Reading a nanobody interface with a DUF7738 protein

The target, a DUF7738 domain-containing protein from Flavobacterium: MKKFILLLLIAFSTSFYAQENTRVEFNKNSELMINASIINNETTFTKFVEIVGGQPELIKESKNGVKTYFYSKNGLVFKTNKDKLTMIGFNYNWDGDKSFPNTTFTGVVVIGTVQLDTNTTKEFMKKNDFLTFDNLFLELFAAKSKNTVIMVGYKNDKITQLGFEFQ

The starting nanobody: QVQLVESGGGLVQAGGSLRLSCTASGYTDGIKAMAWYRQAPGKERELVAAISDDGITNYADSVKGRFTISRDNTKNTVSLQMDSLKPEDTAVYYCNARESTHLFSDGRQFWGQGTQVTVSS

Structure prediction before any mutation:
């Protein structure tokens, strides 16, 4: 009985820890890190899953062979082409874009020194001097940092989604 | 296939006005937004103004207050009213139509051939 109770508590704790402690950082040296591990265009599906600490719930393949992997309970999505990471996306305030989960990202994203959340406004784009955001279309903005494009969308002056695309 | 036909470009003196028009034809049911871009010689193409099918608009800071975009969805026509024109507004203006306004969409884009706007001092 005591051993069985201990095993349940350990399993339950590790599950909560993985979901609650996903930390995403992008710094002024154009490094993207998840849980202190470098993420880039060489990252494979297997490596990504190891770093995040969990399997995606849904996988979709487009007709051009791009695979999209959804963490549907955690507001996280990523894409690969030929098993190389091309994009990572985070949902905050879902606006109907089915390319993203409709859940809010359960971890933390920090860009430079600025932490993002569901209350992030367009003022975010002015707070990092190493990034210059250009208006792509309507409420979509992008900043290029070396080989990484940071994309952000808004609706009613609140962040909808954040994305990183590797070039 | 969607085709975009632009009109209304030309030569105008600084301080003057010009109205650009763009009509979409073909299979337009999937168009979610239309926009005007411009490109001056030696510069990259830049967004000028955009309008969604539900009427949401956006403007480049350099034209805000001087330019007005409008759309007639029953005619599939987008217009750009350009007032208080400056020599810096001289560029080729391109009409753009999109099937999606989302970050990572596979939706198509369509481009017009461009119309020259020249603002003399």
């Amino acid at each position: 009985m005591k051993k069985f109770i201990l095993l349940l508590l350990i399993a339950f704790s590790t599950s909560f820890y993985a979901q609650e402690n996903t930390r995403v950082e992008f710094n002024k040296n154009s490094e993207l890190m998840i849980n202190a591990s470098i993420i880039n265009n060489e990252t494979t599906f297997t490596k990504f899953v190891e770093i995040v600490g969990g399997q995606p719930e849904l996988i979709k393949e487009s007709k051009n062979g791009v695979k999209t992997y959804f963490y549907s309970k955690n507001g996280l999505v990523f894409k690969t082409n030929k098993d190389k990471l091309t994009m990572i996306g985070f949902n905050y305030n879902w606006d109907g874009d089915k390319s993203f989960p409709n859940t809010t990202f359960t971890g933390v994203v920090v860009i430079g020194t600025v932490q993002l959340d569901t209350n992030t406004t367009k003022e975010f784009m002015k707070k990092n001097d190493f990034l210059t955001f250009d208006n792509l279309f309507l409420e979509l903005f992008a900043a290029k940092s070396k080989n990484t494009v940071i994309m952000v969308g808004y609706k009613n002056d609140k962040i909808t989604q954040l994305g990183f695309e590797f070039q | 296939q969607v085709q975009l036909v632009e009109s209304g470009g030309g030569l105008v003196q600084a301080g003057g006005s010009l109205r650009l028009s763009c009509t979409a034809s073909g299979y337009t049911d999937g168009i979610k937004a239309m926009a005007w871009y411009r490109q001056a010689p030696g510069k990259e193409r830049e967004l000028v103004a955009a309008i969604s099918d539900d009427g949401i608009t956006n403007y480049a800071d350099s034209v805000k207050g001087r330019f007005t975009i409008s759309r007639d969805n029953t005619k599939n026509t987008v217009s750009l009213q350009m007032d208080s024109l400056k020599p810096e507004d001289t560029a080729v203006y391109y009409c753009n139509a999109r099937e999606s306004t989302h970050l990572f969409s596979d939706g198509r884009q369509f481009w017009g051939q461009g119309t020259q706007v020249t603002v003399s001092s």

The site on the target has two neighbouring parts. One is a stretch running through Asn135, Leu136, Phe137 and Leu138, met by the nanobody's framework and all three binding loops (CDRs). The other is a largely hydrophobic patch formed by Met87, Phe100, Leu140 and Met151, edged by Lys79 and Asp97 and covered by CDR3. Numbering is sequential along each chain and follows no antibody scheme. However plausible they seem, all the structures and binding effects here are predictions, not measurements.

Each mutant is made from the running best and ranked against it. Substitutions are always in the nanobody.

Q: Leu103 in CDR3 rests on the target's Phe100, Leu140, Met151 and Gln161. What happens when we change leucine 103 to methionine?

A: The mutant ranks higher and becomes the running best. Methionine keeps those contacts and adds the target's Val152 and Leu162, while the nanobody's Phe104 gains the target's Ile88. A longer, unbranched hydrophobic chain probably follows this surface more closely.

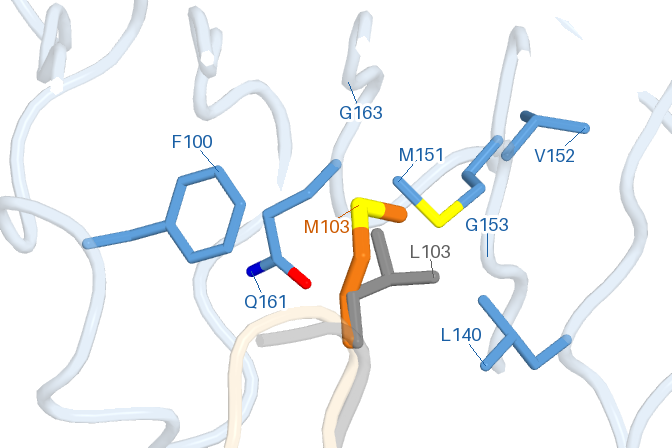
Leucine 103 to methionine near the target's Phe100, Leu140 and Met151, with the old side chain gray, the new one orange and target residues blue. The close-ups each come from a single predicted structure, whose polar contacts are dashed; a bond that most other predictions lack is treated as absent in the text.

Q: Asn96 in CDR3 only grazes the target's Phe137. What about asparagine 96 to phenylalanine?

A: It ranks lower. The new ring does lie against Phe137, but the nanobody's Thr101 loses its contact there. The added bulk may disturb how the loop sits.

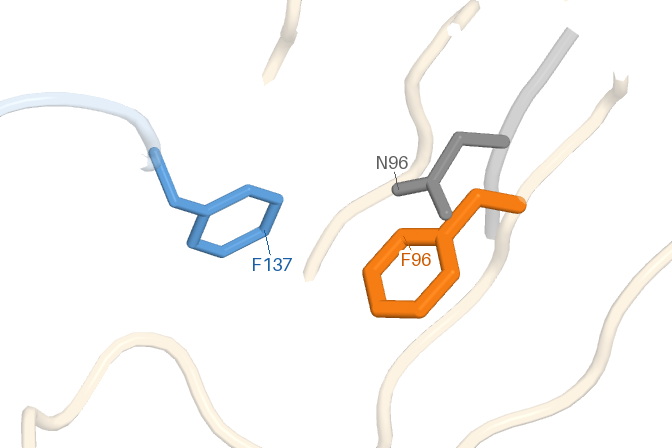
Asparagine 96 to phenylalanine, with the target's Phe137.

Q: Phe104 in CDR3 spreads over the target's Met87, Ile88, Gly89, Phe100, Met151 and Gly163. How does phenylalanine 104 to valine fare?

A: This mutant ranks lower. Valine touches only the target's Ser99 and Phe100, with a backbone hydrogen bond to Ser99. It seems too short to cover the patch, where glycines leave room for a broad ring.

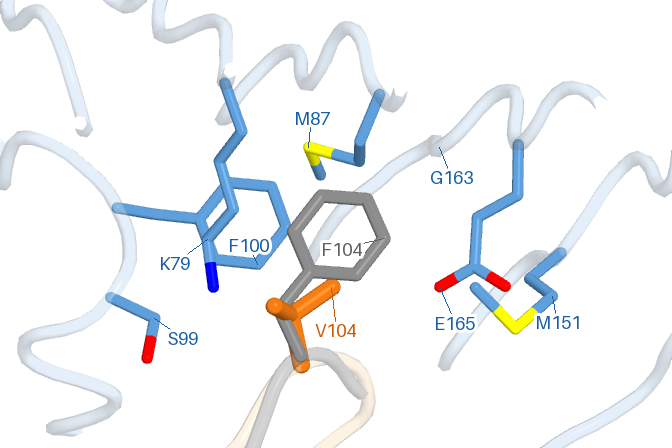
Phenylalanine 104 to valine, with the target's Met87, Ser99, Phe100 and Met151.

Q: Asn58 in CDR2 touches the target's Leu138 and hydrogen bonds to its backbone and to Asn135. His102 in CDR3 leans on the target's Asp97. Suppose we combine asparagine 58 to serine with histidine 102 to glutamate?

A: The pair ranks higher, and both enter the running best. Serine keeps its hold on Leu138 but gives up the bond to Asn135. Glutamate still touches Asp97, bringing like charges together. These contacts do not explain the gain, and neither substitution can be credited alone.

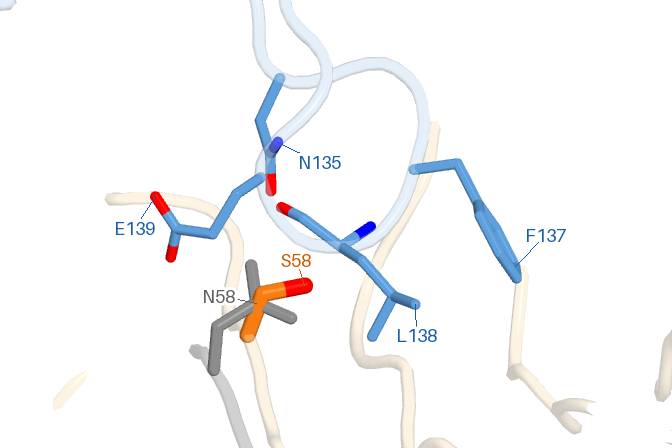
Asparagine 58 to serine, with the target's Asn135, Phe137, Leu138 and Glu139.

Q: Ser52 in CDR2 just brushes the target's Leu138. What follows from serine 52 to tryptophan?

A: The design ranks far lower. Tryptophan meets the target's Leu138 and Glu139, but the nanobody's Ala35, Leu47 and Ala50 all lose Phe137. The large ring probably levers the nanobody out of its close fit.

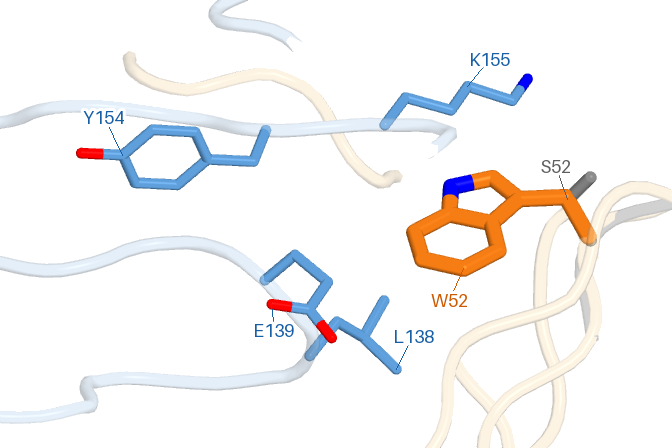
Serine 52 to tryptophan near the target's Leu138 and Glu139, with the old binder laid onto the new pose.

Q: Glu102 sits against the target's Asp97, and Phe104 covers the hydrophobic patch. What of glutamate 102 to lysine together with phenylalanine 104 to tryptophan?

A: The ranking is about the same, so the running best stays. Lysine forms a salt bridge and a hydrogen bond with the target's Asp95. Tryptophan keeps much of the patch and hydrogen bonds to the target's Ser99 and Glu165, but loses Met151 and Gly163. Gains and losses may cancel, though we cannot separate the two substitutions.

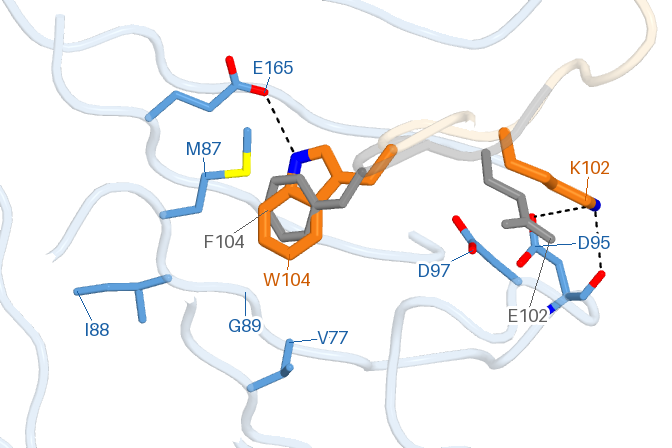
Phenylalanine 104 to tryptophan and glutamate 102 to lysine, with the target's Met87, Asp95, Asp97 and Glu165.

Q: Ala35 in CDR1 lies against the target's Phe137. Where does alanine 35 to proline rank?

A: About level with the running best, and it is not kept. Proline makes no lasting contact, and the nanobody's Ala33 also loses Phe137. The contacts leave it unclear why this costs so little.

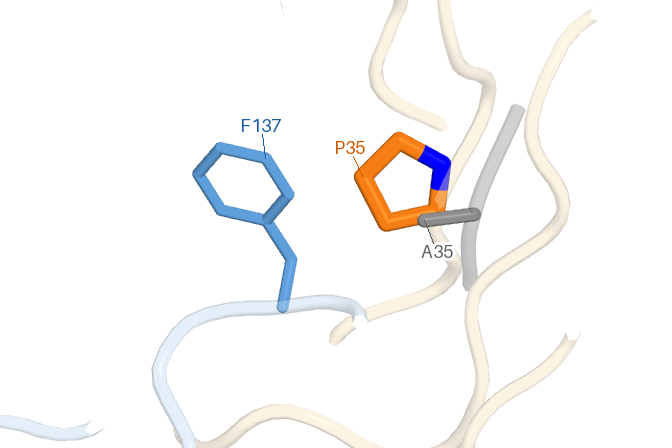
Alanine 35 to proline, with the target's Phe137.

Q: Return to Phe104, on the patch around the target's Met87 and Met151. What does phenylalanine 104 to arginine do?

A: The mutant ranks lower. Arginine keeps the target's Met87 and Phe100, forms a salt bridge with Glu165, and makes backbone hydrogen bonds to Asp97 and Ser99. However, it leaves the rest of the patch and comes near the target's positive Lys79. The polar bonds apparently cannot replace a ring's hydrophobic cover.

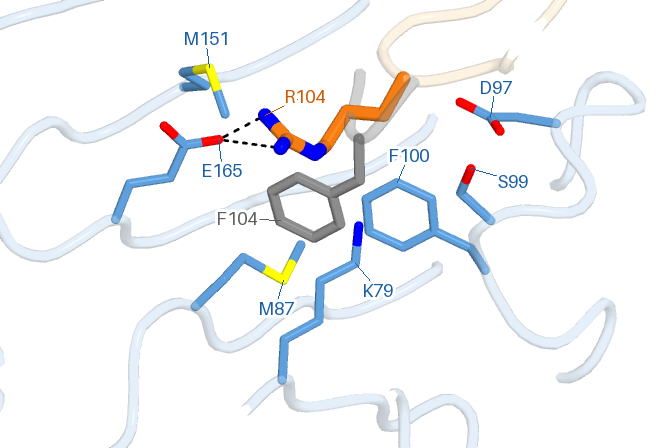
Phenylalanine 104 to arginine, with the target's Lys79, Met87, Phe100 and Glu165.

Q: Thr57 in CDR2 has no consistent contact with the target. How about threonine 57 to asparagine?

A: It ranks higher and is carried into the running best. Asparagine only skims the target's Leu138, too little to explain the gain. An effect on the shape of CDR2 is possible.

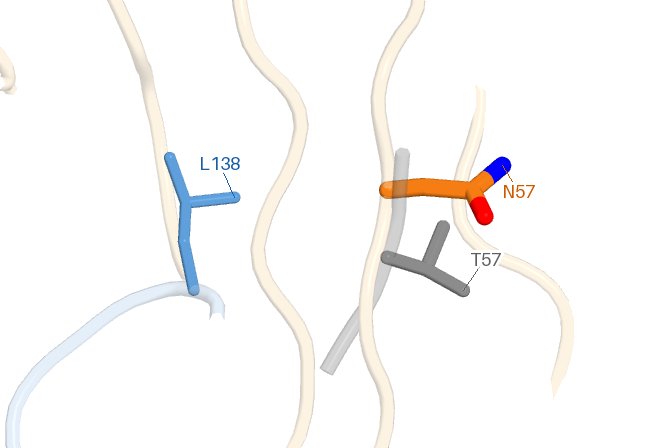
Threonine 57 to asparagine, with the target's Leu138.

Q: Met103 now lies on the target's Phe100, Leu140, Met151, Val152 and Gln161, with a backbone hydrogen bond to Asp97. What comes of methionine 103 to serine?

A: This one ranks far lower. Serine scarcely reaches the target's Asp97 and Leu140. The nanobody's Phe104 picks up the target's Leu140 and Gln161, losing Met87 and its backbone bond to Lys79. The ring seems to slide toward the vacated space, suggesting that a long hydrophobic chain at 103 also holds its neighbour in place.

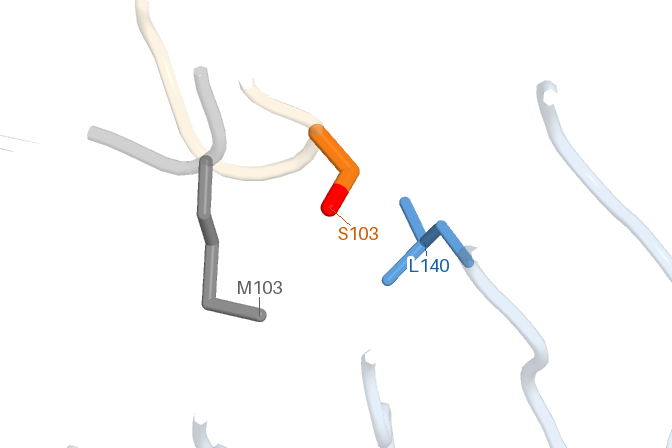
Methionine 103 to serine near the target's Leu140, with the old binder laid onto the new pose.

Q: Ala50 in CDR2 touches the target's Phe137 and Leu138. And if we change alanine 50 to methionine?

A: The result ranks far lower. Methionine touches the same residues, but the nanobody's Ala33 and Ala35 lose Phe137. It likely takes up room that the target's ring needs.

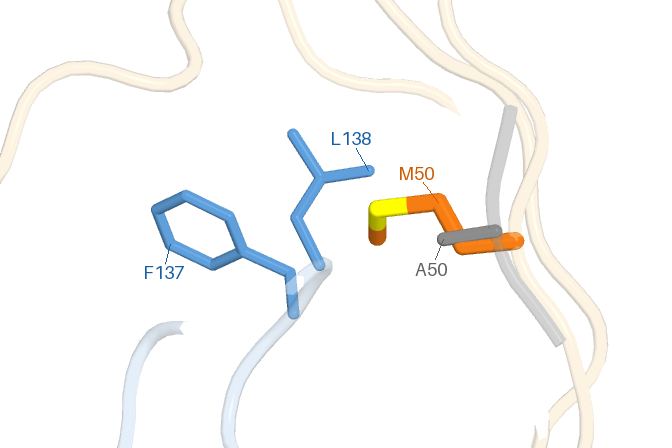
Alanine 50 to methionine, with the target's Phe137 and Leu138.

Q: Arg98 in CDR3 also presses on the target's Phe137. How does arginine 98 to lysine compare?

A: Lysine ranks lower. It keeps the charge and the contact, but the nanobody's Leu47 loses Phe137. Arginine's flat guanidinium group may brace the aromatic ring better.

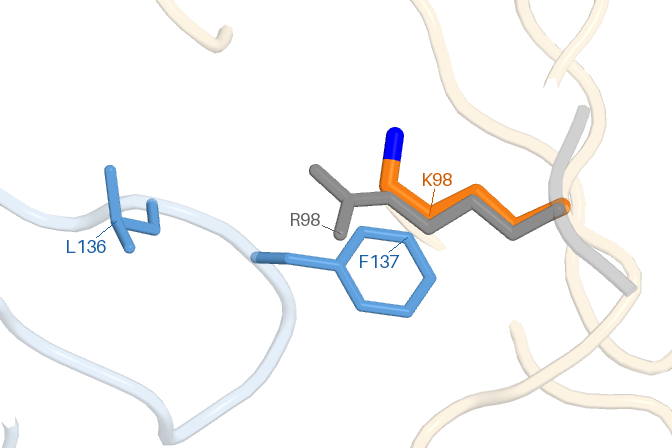
Arginine 98 to lysine, with the target's Leu136 and Phe137.

Q: Met103 and Phe104 share the hydrophobic patch, and the backbone of Phe104 hydrogen bonds to the target's Lys79. What about methionine 103 to tryptophan with phenylalanine 104 to glutamate?

A: Together they rank far lower. Tryptophan keeps methionine's contacts and adds the target's Leu162 and Gly163. Glutamate forms a salt bridge with Lys79, but abandons the patch and lies near the target's negative Glu165. Losing the ring at 104 is a plausible cause, given valine and arginine there, but tryptophan's share is unknown.

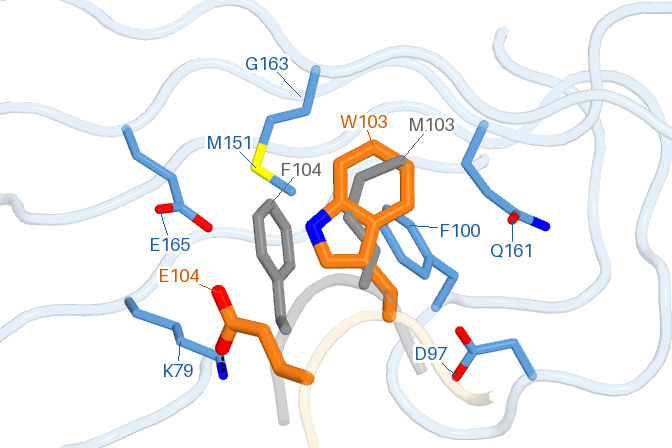
Methionine 103 to tryptophan and phenylalanine 104 to glutamate, with the target's Lys79, Phe100, Met151 and Glu165.

Q: Consider again Asn96, in faint contact with the target's Phe137. What happens with asparagine 96 to lysine?

A: It ranks far lower. Lysine finds no stable target contact, and so small a loss does not account for the drop. Since phenylalanine also ranks lower here, the position may need a compact side chain to support CDR3.

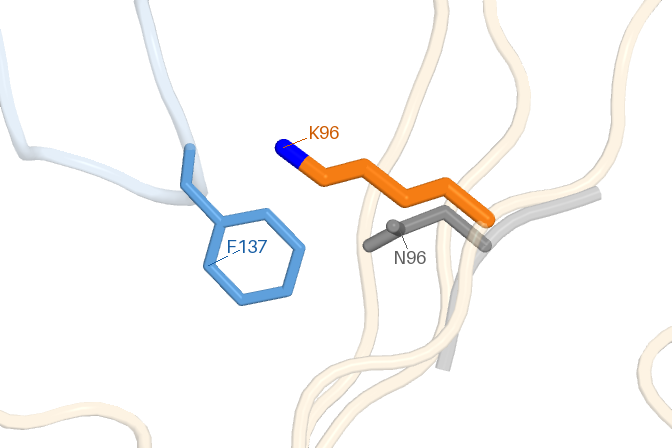
Asparagine 96 to lysine, with the target's Phe137.

Q: Ser58 touches the target's Leu138 and hydrogen bonds to its backbone. Where does serine 58 to leucine land?

A: The mutant ranks far lower. Leucine touches the target's Leu138 and Glu139 but loses the hydrogen bond that both asparagine and serine make. The nanobody's Ala35 and Ala50 lose Phe137, and its Glu44 comes near the target's like-charged Asp134. A small polar group here probably helps set the pose.

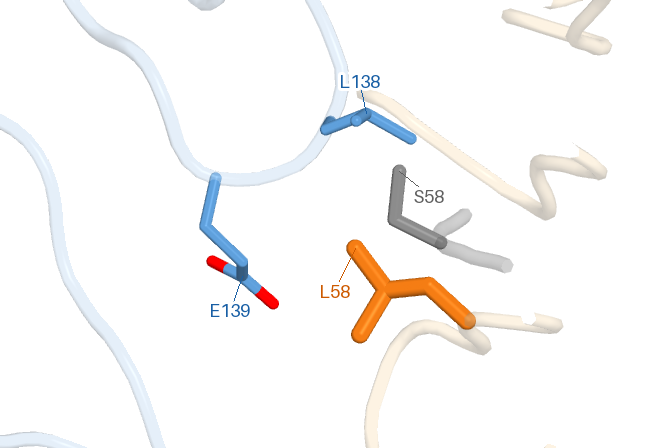
Serine 58 to leucine, with the target's Leu138 and Glu139.

The best design overall carries threonine 57 to asparagine, asparagine 58 to serine, histidine 102 to glutamate and leucine 103 to methionine. It ranks far higher than the start, and its predicted interface is moderately confident.

Its sequence: QVQLVESGGGLVQAGGSLRLSCTASGYTDGIKAMAWYRQAPGKERELVAAISDDGINSYADSVKGRFTISRDNTKNTVSLQMDSLKPEDTAVYYCNARESTEMFSDGRQFWGQGTQVTVSS

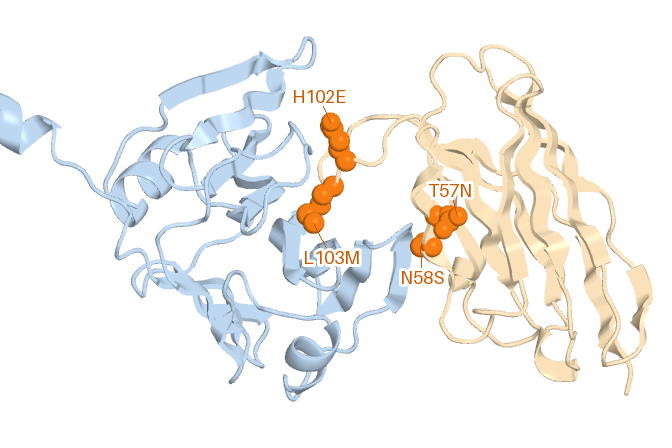
The whole final complex, with the target pale blue, the binder pale orange and the side chains that differ from the start as orange spheres.

So what does this target want? On its hydrophobic patch, the predictions favor a long, flexible hydrophobic side chain at nanobody position 103, methionine being the best tried, and an aromatic ring at 104. Around the target's Phe137, they favor the snug arrangement of the nanobody's Ala33, Ala35, Leu47, Ala50 and Arg98, although proline is tolerated at 35. The target's backbone is held by the nanobody's Tyr37 at Leu136, and by a small polar residue at 58 at Leu138. Asparagine is preferred at 57 for unclear reasons, and no charge preference is established at 102.

The predictions disfavor added bulk at 50, 52 and 96, leucine at 58, lysine at 98 and serine at 103. They also weigh against replacing the ring at 104 with a short or charged side chain, even one that gains a salt bridge.